# Side-chain replacements in a minibinder against a cupin protein

The target is a cupin domain-containing protein from Pseudomonadota.

Target sequence: MFTIERRTWRAKGGRHVSKIGPLPVLPAPTYAAEYLRSVFAPGMMAPLHVHSGPEAFYAVSGDTCLETPDGVQRGRGPGNSLVIRGGPPMLLMATGKEPRRGFALILHDASQPPTTLIHDWHPQGLCERGRAADRSRRD

Starting binder: QISIDLEELMGLPDFSDVDPSDPEEMREYAKKAKKFKEKLLKELQEQDPDADITVTITAMKRGGITIQTIRIIIR

Predicted starting complex, target first:
Amino acid sequence: MFTIERRTWRAKGGRHVSKIGPLPVLPAPTYAAEYLRSVFAPGMMAPLHVHSGPEAFYAVSGDTCLETPDGVQRGRGPGNSLVIRGGPPMLLMATGKEPRRGFALILHDASQPPTTLIHDWHPQGLCERGRAADRSRRD
Amino acid sequence: QISIDLEELMGLPDFSDVDPSDPEEMREYAKKAKKFKEKLLKELQEQDPDADITVTITAMKRGGITIQTIRIIIR
Repeated sequence: MFTIERRTWRAKGGRHVSKIGPLPVLPAPTYAAEYLRSVFAPGMMAPLHVHSGPEAFYAVSGDTCLETPDGVQRGRGPGNSLVIRGGPPMLLMATGKEPRRGFALILHDASQPPTTLIHDWHPQGLCERGRAADRSRRD
Repeated sequence: QISIDLEELMGLPDFSDVDPSDPEEMREYAKKAKKFKEKLLKELQEQDPDADITVTITAMKRGGITIQTIRIIIR
């Protein structure tokens, strides 16, 4: 059985508690764990995709927007964490003026790719609405 | 039963500071990443001595996005 645990660290006489997981584990004969460190320049978005298992995010810095068919989740680092089950398509975007830096953990069936690009889902533009609203105020 | 401390994973050399077109920077990154991989594999193997454990580290930059991945498979 594979168990992934978070750990804590402290600075200046205190402890910062950072946690990724625990993630729900689907039955599979062999699991893979993908630990990702990612940096998005401001305004960058990942290609639309789906994961074959659950994902947890931890934002170190920058503003994150995650849109799925169920809606939008937003957060600002440091300390922001989000969890999403495997299956739903997603759009991940860095929405602030600073780079979005973060970690992610994906657990998946080792026989399946962790990430698949998709073209048959169209986000509602929820991550972009604030930016579009600013532009639409002209005249 | 395997567990990984996120503080240990933060020791992964940062690829966001590496110029992929510079062979010297790529060699230095690869050397550090290999050393980190070997340390991580040893720690995982100590937790489960009978497991067949594979650790793979990859990195890429594309269009303003940097992604570093540590893939761990336990058989």

All structures and effects on binding described here are computed, not measured.

## Around the target's Tyr35 and Arg37

What consequence do the binder replacements Leu12→Asp and Ile70→Val have for binding?

Result: Predicted binding becomes stronger, and this variant replaces the starting design as the reference. Asp12 keeps the backbone hydrogen bond to target Arg37 and adds a salt bridge with it. Val70 keeps the backbone pairing with target Tyr35 and now also packs against that residue. Either replacement could be responsible.

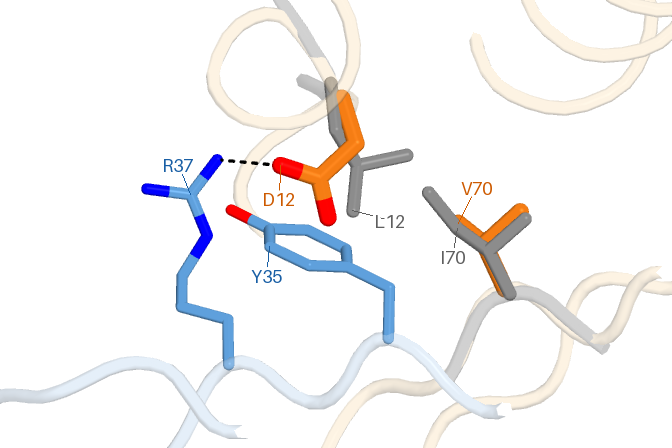
Ile70→Val and Leu12→Asp beside target Tyr35 and Arg37, with old side chains gray, new ones orange and target residues blue. The close-ups each come from a single predicted structure, whose polar contacts are dashed; the description keeps to bonds found in a majority of the models.

Is the variant with Met10→Leu and Ile67→Leu a gain, a loss or neutral?

Result: A predicted loss. Leu10, in the binder's first helix, meets target Phe103 as methionine did, and Leu67 on the strand gains contact with target Leu36. The binder's Ile4 loses its packing against the target, but the contacts otherwise explain little.

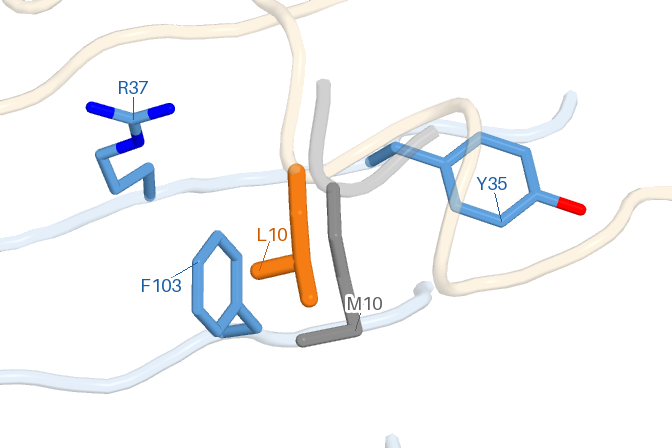
Met10→Leu with target Tyr35, Arg37 and Phe103.

## The binder's N-terminal loop and first helix

Is binding preserved, improved or reduced following Ile2→His, Ile4→Pro, Met10→Glu and Asp14→Asn?

Result: Improved in the prediction, and all four are carried forward. The pose shifts, with His2 forming a backbone hydrogen bond to target Leu23 and Pro4 settling against target Ile20, Leu23 and Leu105. Glu10 moves from target Phe103 to Gly13, and Asn14 rests on target Arg37. The new hydrophobic packing may contribute, although no replacement is isolated.

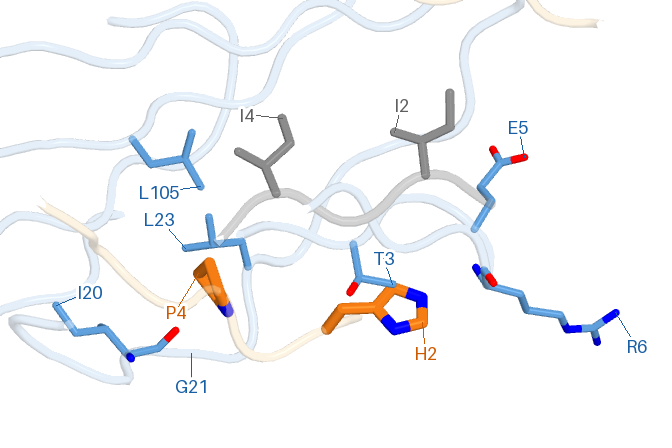
Ile2→His and Ile4→Pro near target Ile20, Leu23 and Leu105, with the old binder laid onto the new pose.

Would dropping the variant with Pro4→Glu, Glu10→Ser, Asp12→Gln and Arg75→Tyr mean missing a better binder?

Result: No, predicted binding declines sharply. The pose shifts and Glu4 leaves the hydrophobic patch that held proline, plausibly because a carboxylate suits it poorly. Neutral Gln12 cannot keep the salt bridge to target Arg37, while Ser10 and Tyr75 only graze the target.

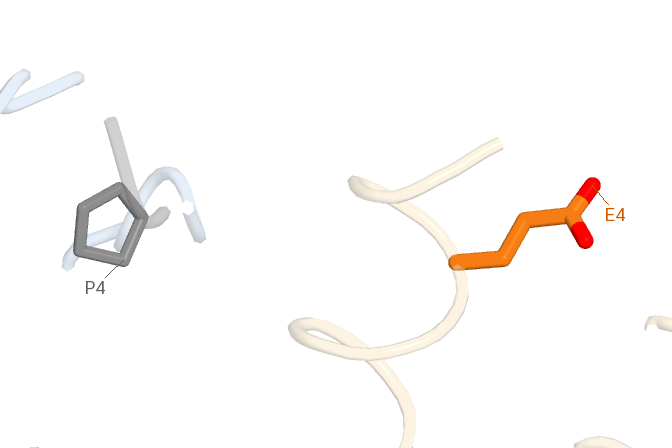
Pro4→Glu, with the old binder laid onto the new pose and no target residue close enough to draw.

If Gln1→Leu, Glu8→Tyr, Glu46→Arg and Gly64→Asp are introduced, does binding go down?

Result: Yes, it is predicted to drop steeply, and the binder cannot be placed reliably. In the reference, Glu8 and Glu46 form salt bridges with target Arg37 and Lys12, which neither tyrosine nor arginine can do. Gly64 bonds through its backbone to target Ala41 and may need glycine's flexibility. Without a dependable pose, these explanations remain guesses.

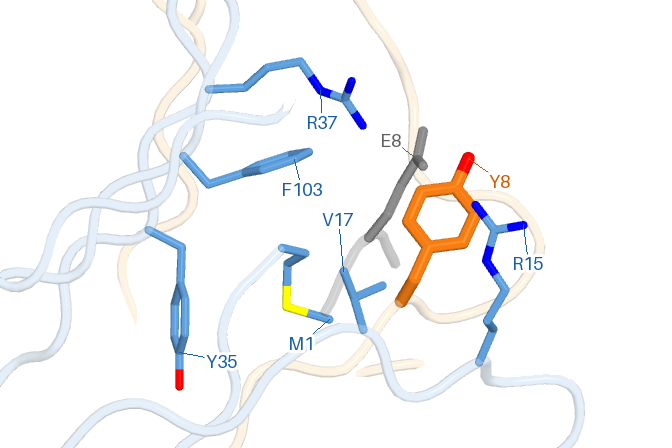
Glu8→Tyr with target residues including Tyr35, Arg37 and Phe103.

Following His2→Tyr, Asp12→Leu, Ser16→Arg and Arg75→Leu, how does the binder compare with the reference?

Result: It is modelled to bind far worse. In a shifted pose, Tyr2 loses histidine's contacts, and Leu12 has a backbone bond to target Arg37 in place of the salt bridge. Arg16 packs against target Val39 but brings positive charge near target Arg101, a likely repulsion. Leu75's new contact with target Thr30 does not rescue the variant.

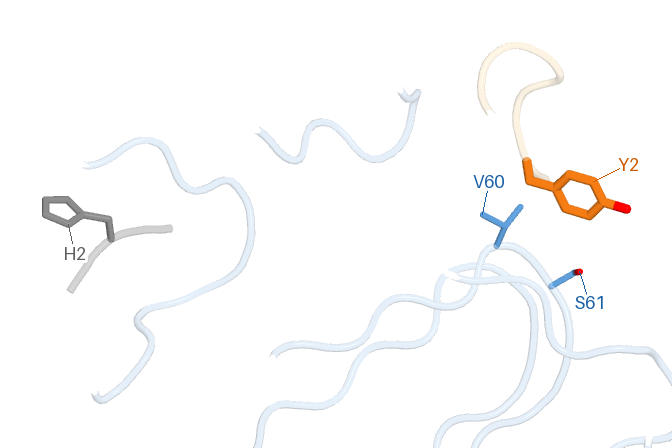
His2→Tyr near target Val60 and Ser61, with the old binder laid onto the new pose.

What consequence do Asp5→Gln, Glu7→Ser, Asp12→Ile and Asn14→Leu have for binding?

Result: Predicted binding becomes weaker. Three acidic side chains disappear and the pose shifts. Gln5 and Ser7 make no lasting contact, and the salt bridges from positions 7 and 12 to target Arg10 and Arg37 are gone. Leu14 still lies against target Arg37, so lost charge pairing is a plausible cause.

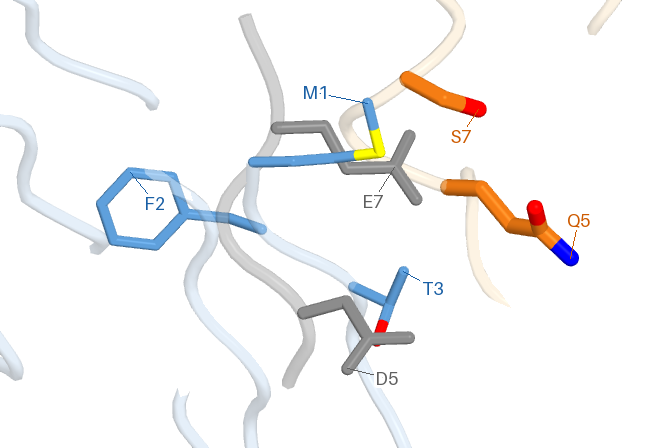
Asp5→Gln and Glu7→Ser near target Met1, Phe2 and Thr3, with the old binder laid onto the new pose.

Is the variant with Leu6→Tyr, Glu43→Gly and Leu44→Lys a gain, a loss or neutral?

Result: A large predicted loss. Leu6 sits among target Ile20, Phe57, Tyr58 and Leu105, whereas Tyr6 ends up against target Gly13 and Gly14 as the pose shifts. In the second helix, Gly43 and Lys44 give up contacts with target Lys12 and Trp9. Losing these hydrophobic anchors probably hurts, and glycine may also loosen the helix.

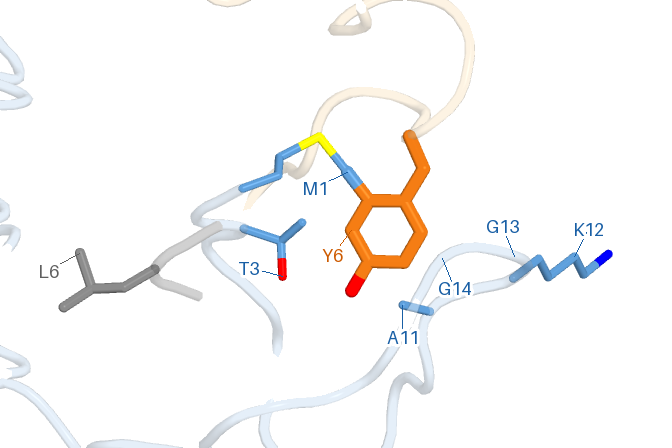
Leu6→Tyr near target Gly13 and Gly14, with the old binder laid onto the new pose.

Is binding preserved, improved or reduced following Asp12→Met, Thr66→Ser and Ile72→Val?

Result: Reduced, according to the prediction. Ser66 and Val72 keep the strand's backbone bonds, but the shorter Val72 no longer packs against target Phe2. The pose shifts, and salt bridges to target Arg37 vanish from both position 12 and the binder's Glu8. The blame cannot be assigned to one replacement.

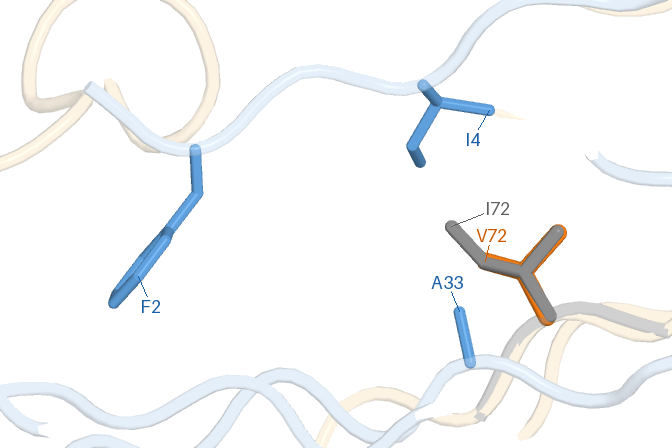
Ile72→Val with target Phe2, Ile4 and Ala33.

Would dropping the variant with Asp5→Gly, Leu6→Phe and Lys39→Arg mean missing a better binder?

Result: No, it is expected to bind about the same, so the reference stays. Phe6 retains leucine's contacts with target Ile20 and Tyr58 and reaches Phe103, suggesting room for a nonpolar ring. Gly5 sheds aspartate's contacts, and position 39 hardly engages the target with either side chain.

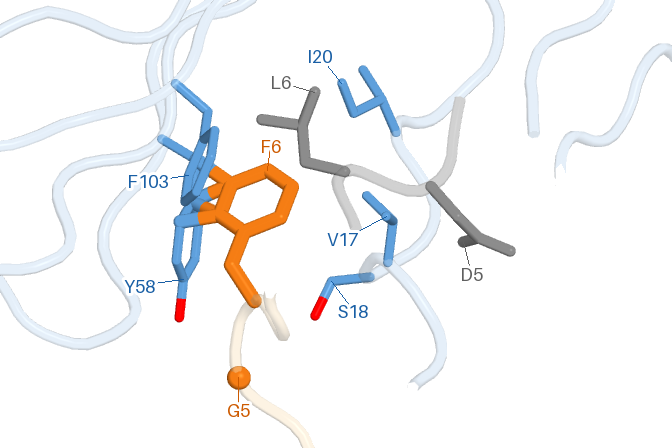
Leu6→Phe and Asp5→Gly near target Ile20, Tyr58 and Phe103, with the old binder laid onto the new pose.

If Asp5→Ser, Asp12→Met, Ala33→Ile and Ile67→Thr are introduced, does binding go down?

Result: No, predicted binding goes up, and this variant becomes the reference. Met12 trades the salt bridge for packing and a backbone bond with target Arg37. Ser5, Ile33 and Thr67 make little or no contact, but the shifted pose brings the binder's Pro4 onto target Tyr35 and its Leu6 onto target Phe103. Met12 also appeared in a weaker variant, so its value may depend on the accompanying replacements.

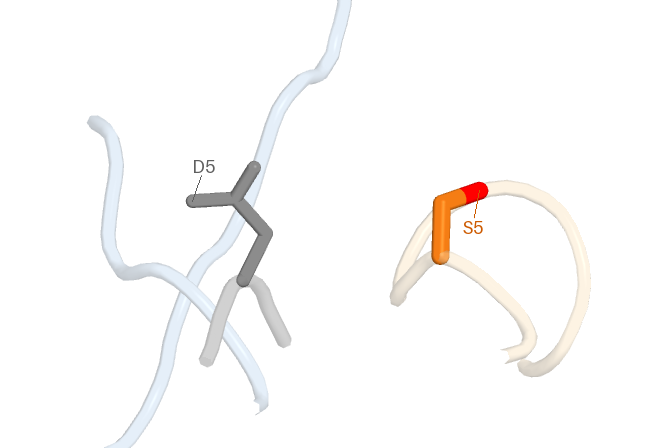
Asp5→Ser, with the old binder laid onto the new pose and no target residue near enough to show.

## The paired strand and the helix beside it

Following Glu7→Ile and Thr69→Met, how does the binder compare with the reference?

Result: It is predicted to bind worse. Ile7 finds target Met1, Gly14 and Arg15, where glutamate had no lasting contact, and Met69 moves from target Glu34 to Leu36. The pose shifts, undoing the recently gained packing on target Tyr35 and Phe103, which may outweigh the additions.

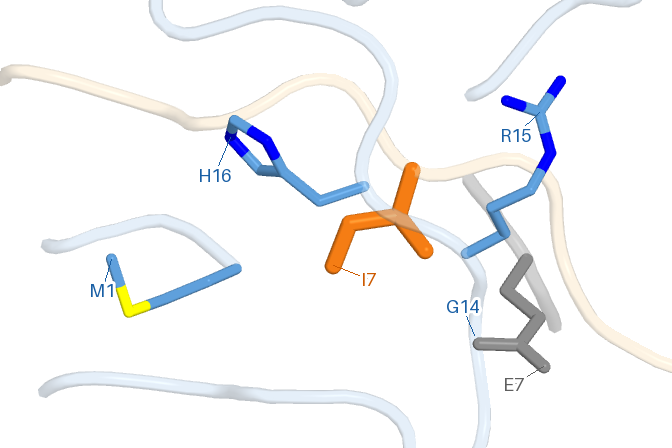
Glu7→Ile near target Met1, Gly14 and Arg15, with the old binder laid onto the new pose.

What consequence do Gly63→Ala, Arg71→Tyr and Ile74→Gly have for binding?

Result: Predicted binding becomes much weaker. Tyr71 still touches target Glu34 but cannot reproduce arginine's salt bridge, a likely cost. Ala63 only brushes target Met44. Gly74 may make the end of the strand floppier, and its neighbour Ile73 loses contact with target Ala32.

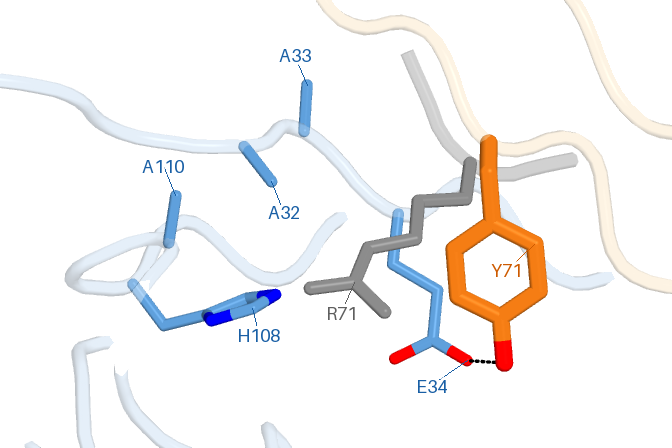
Arg71→Tyr with target Ala32, Ala33, Glu34, His108 and Ala110.

Is the variant with Leu6→Phe, Leu9→Tyr, Thr66→Tyr and Ile72→Leu a gain, a loss or neutral?

Result: A large predicted loss. In a shifted pose, Phe6 packs broadly around target Tyr58 and Phe103, and Tyr66 rests on target Val39. However, Tyr9 loses leucine's contacts with target Phe103 and Arg37, and Leu72 comes off target Tyr35. Phe6 was tolerated earlier, so the other replacements, or their combined bulk, are likelier causes.

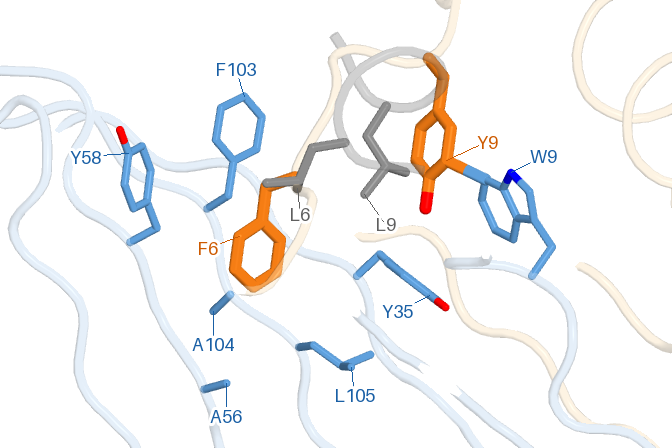
Leu6→Phe and Leu9→Tyr with target residues including Tyr35, Tyr58 and Phe103.

Is binding preserved, improved or reduced following Ser3→Thr, Thr69→Ile and Val70→Ile?

Result: Greatly reduced in the prediction. Thr3 loosens serine's contact with target Tyr35. Ile69 packs against target Glu34 and Leu36, placing a wholly nonpolar group beside an acid, and Ile70 keeps its backbone pairing. These small contact changes do not account for so large a decline.

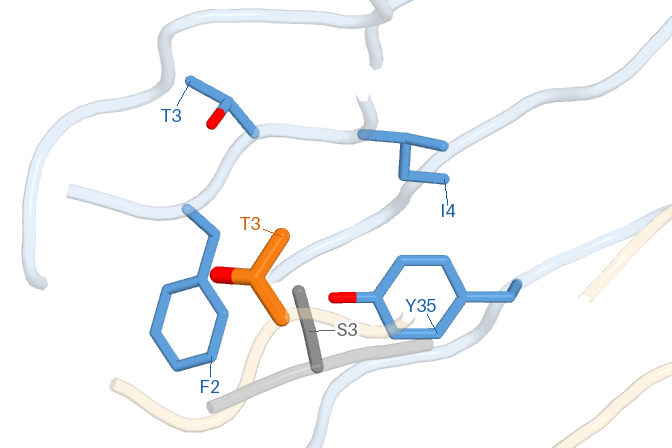
Ser3→Thr with target Phe2, Thr3, Ile4 and Tyr35.

Would dropping the variant with Pro4→Thr, Asn14→Lys and Thr69→Ser mean missing a better binder?

Result: No, computed binding declines steeply. Ser69 gains a hydrogen bond to target Glu34, but Thr4 loses proline's packing on target Tyr35. Lys14 withdraws from target Arg37, possibly through repulsion between like charges, and the neighbouring binder Pro13 loses its backbone bond to that arginine.

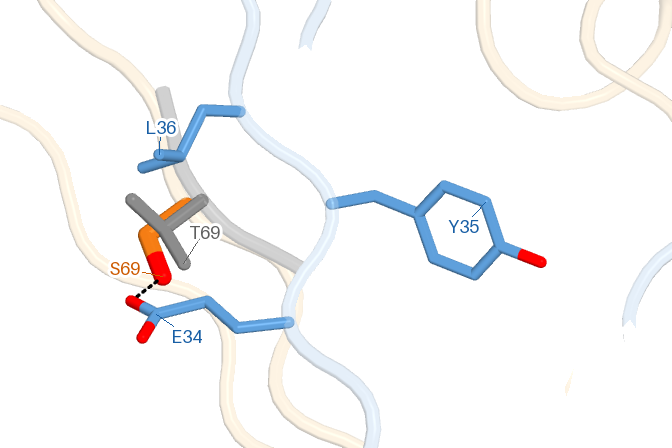
Thr69→Ser with target Glu34, Tyr35 and Leu36.

If Ser3→Gly, Ile72→Val and Ile74→Ala are introduced, does binding go down?

Result: No, it is predicted to rise, and this variant is the new reference. Val72 keeps both the backbone bond to target Ala33 and the packing on target Tyr35, while Ala74 stays peripheral. Gly3 eases away from target Tyr35, and the binder's Gln1, Ser5 and Leu6 gain contacts with target Phe2, Arg7 and Glu5, respectively. Glycine's flexibility may allow this, although its effect is not isolated.

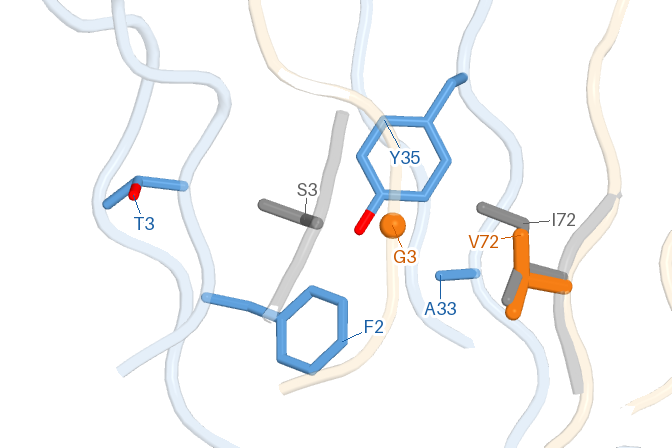
Ile72→Val and Ser3→Gly with target Phe2, Thr3, Ala33 and Tyr35.

Following Val70→Ile, Arg71→Glu, Val72→Ala and Arg75→Gln, how does the binder compare with the reference?

Result: It is modelled to bind far worse, in a different pose. Glu71 pairs with target Arg37, abandoning Glu34. Ala72 bonds to target Arg37 and Val39 instead of Ala33, and Gln75 moves from target Thr30 to Val39, though Ile70 still bonds to target Tyr35. The charge reversal may be what pushes the strand out of register.

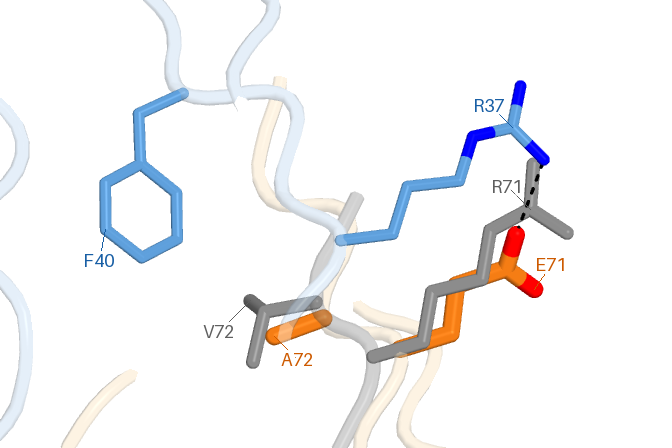
Val72→Ala and Arg71→Glu near target Arg37 and Phe40, with the old binder laid onto the new pose.

What consequence do Glu7→Pro, Glu10→Gln and Ala74→Pro have for binding?

Result: Predicted binding becomes weaker. In the reference, Glu7 hydrogen-bonds to target Arg7 and Thr8, whereas Pro7 only packs against target Lys12. Gln10 stays on target Phe103 but loses the salt bridge to target Arg6, and Pro74 remains peripheral. The missing polar contacts probably contribute.

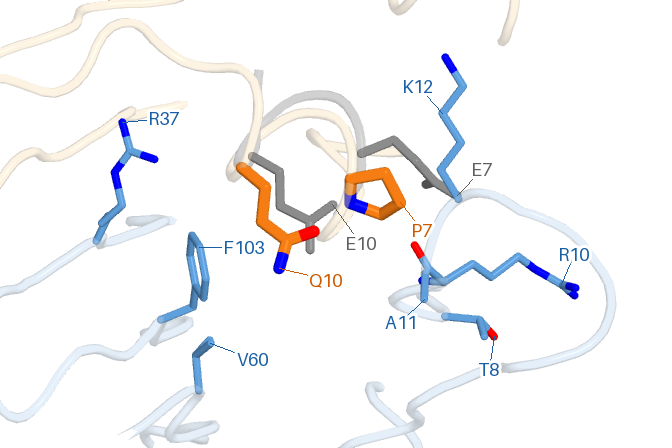
Glu7→Pro and Glu10→Gln with target residues including Thr8, Lys12, Arg37 and Phe103.

## What this target wants from a binder

The best design is the reference that gained Gly3, Val72 and Ala74. It is predicted to bind far better than the starting design, with a confidently modelled interface.

Final binder: QHGPSLEELEGMPNFSDVDPSDPEEMREYAKKIKKFKEKLLKELQEQDPDADITVTITAMKRGGITTQTVRVIAR

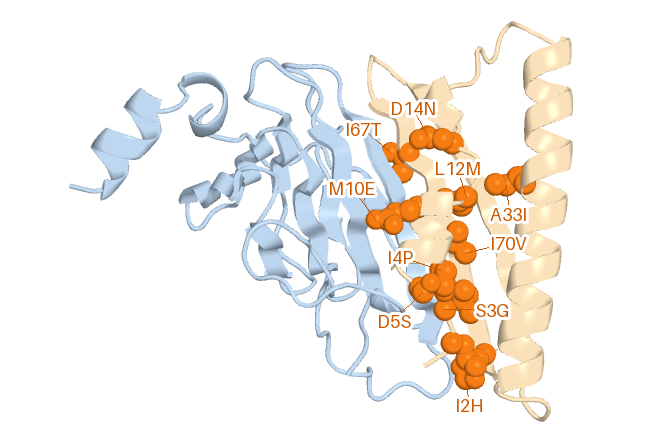
The whole final complex, with the target pale blue, the binder pale orange and side chains that differ from the start as orange spheres.

The predictions favor a binder strand whose positions 64, 66, 68, 70 and 72 pair through the backbone with target Ala41, Val39, Arg37, Tyr35 and Ala33. Along it, they favor Ile65 against target Phe40 and Met44, Thr69 beside target Glu34, positive Arg71 to pair with that acid, and compact valines at 70 and 72.

Near the binder's N-terminus, they favor nonpolar Pro4, Leu6 and Leu9 over the patch formed by target Ile4, Tyr35 and Phe103. Acidic Glu7 and Glu10 suit the arginine-rich target loop around Arg6 and Arg7. Binder positions 9, 10, 12 and 13 hold target Arg37 through backbone bonds, so position 12 need not be charged.

Features to avoid, judging by the predicted losses, are the removal of Pro4, Thr69 or Arg71, tyrosine at 6 or 9, and positive side chains at 14 or 16 near target arginines. Every variant combines replacements, so these preferences for individual positions remain inferences.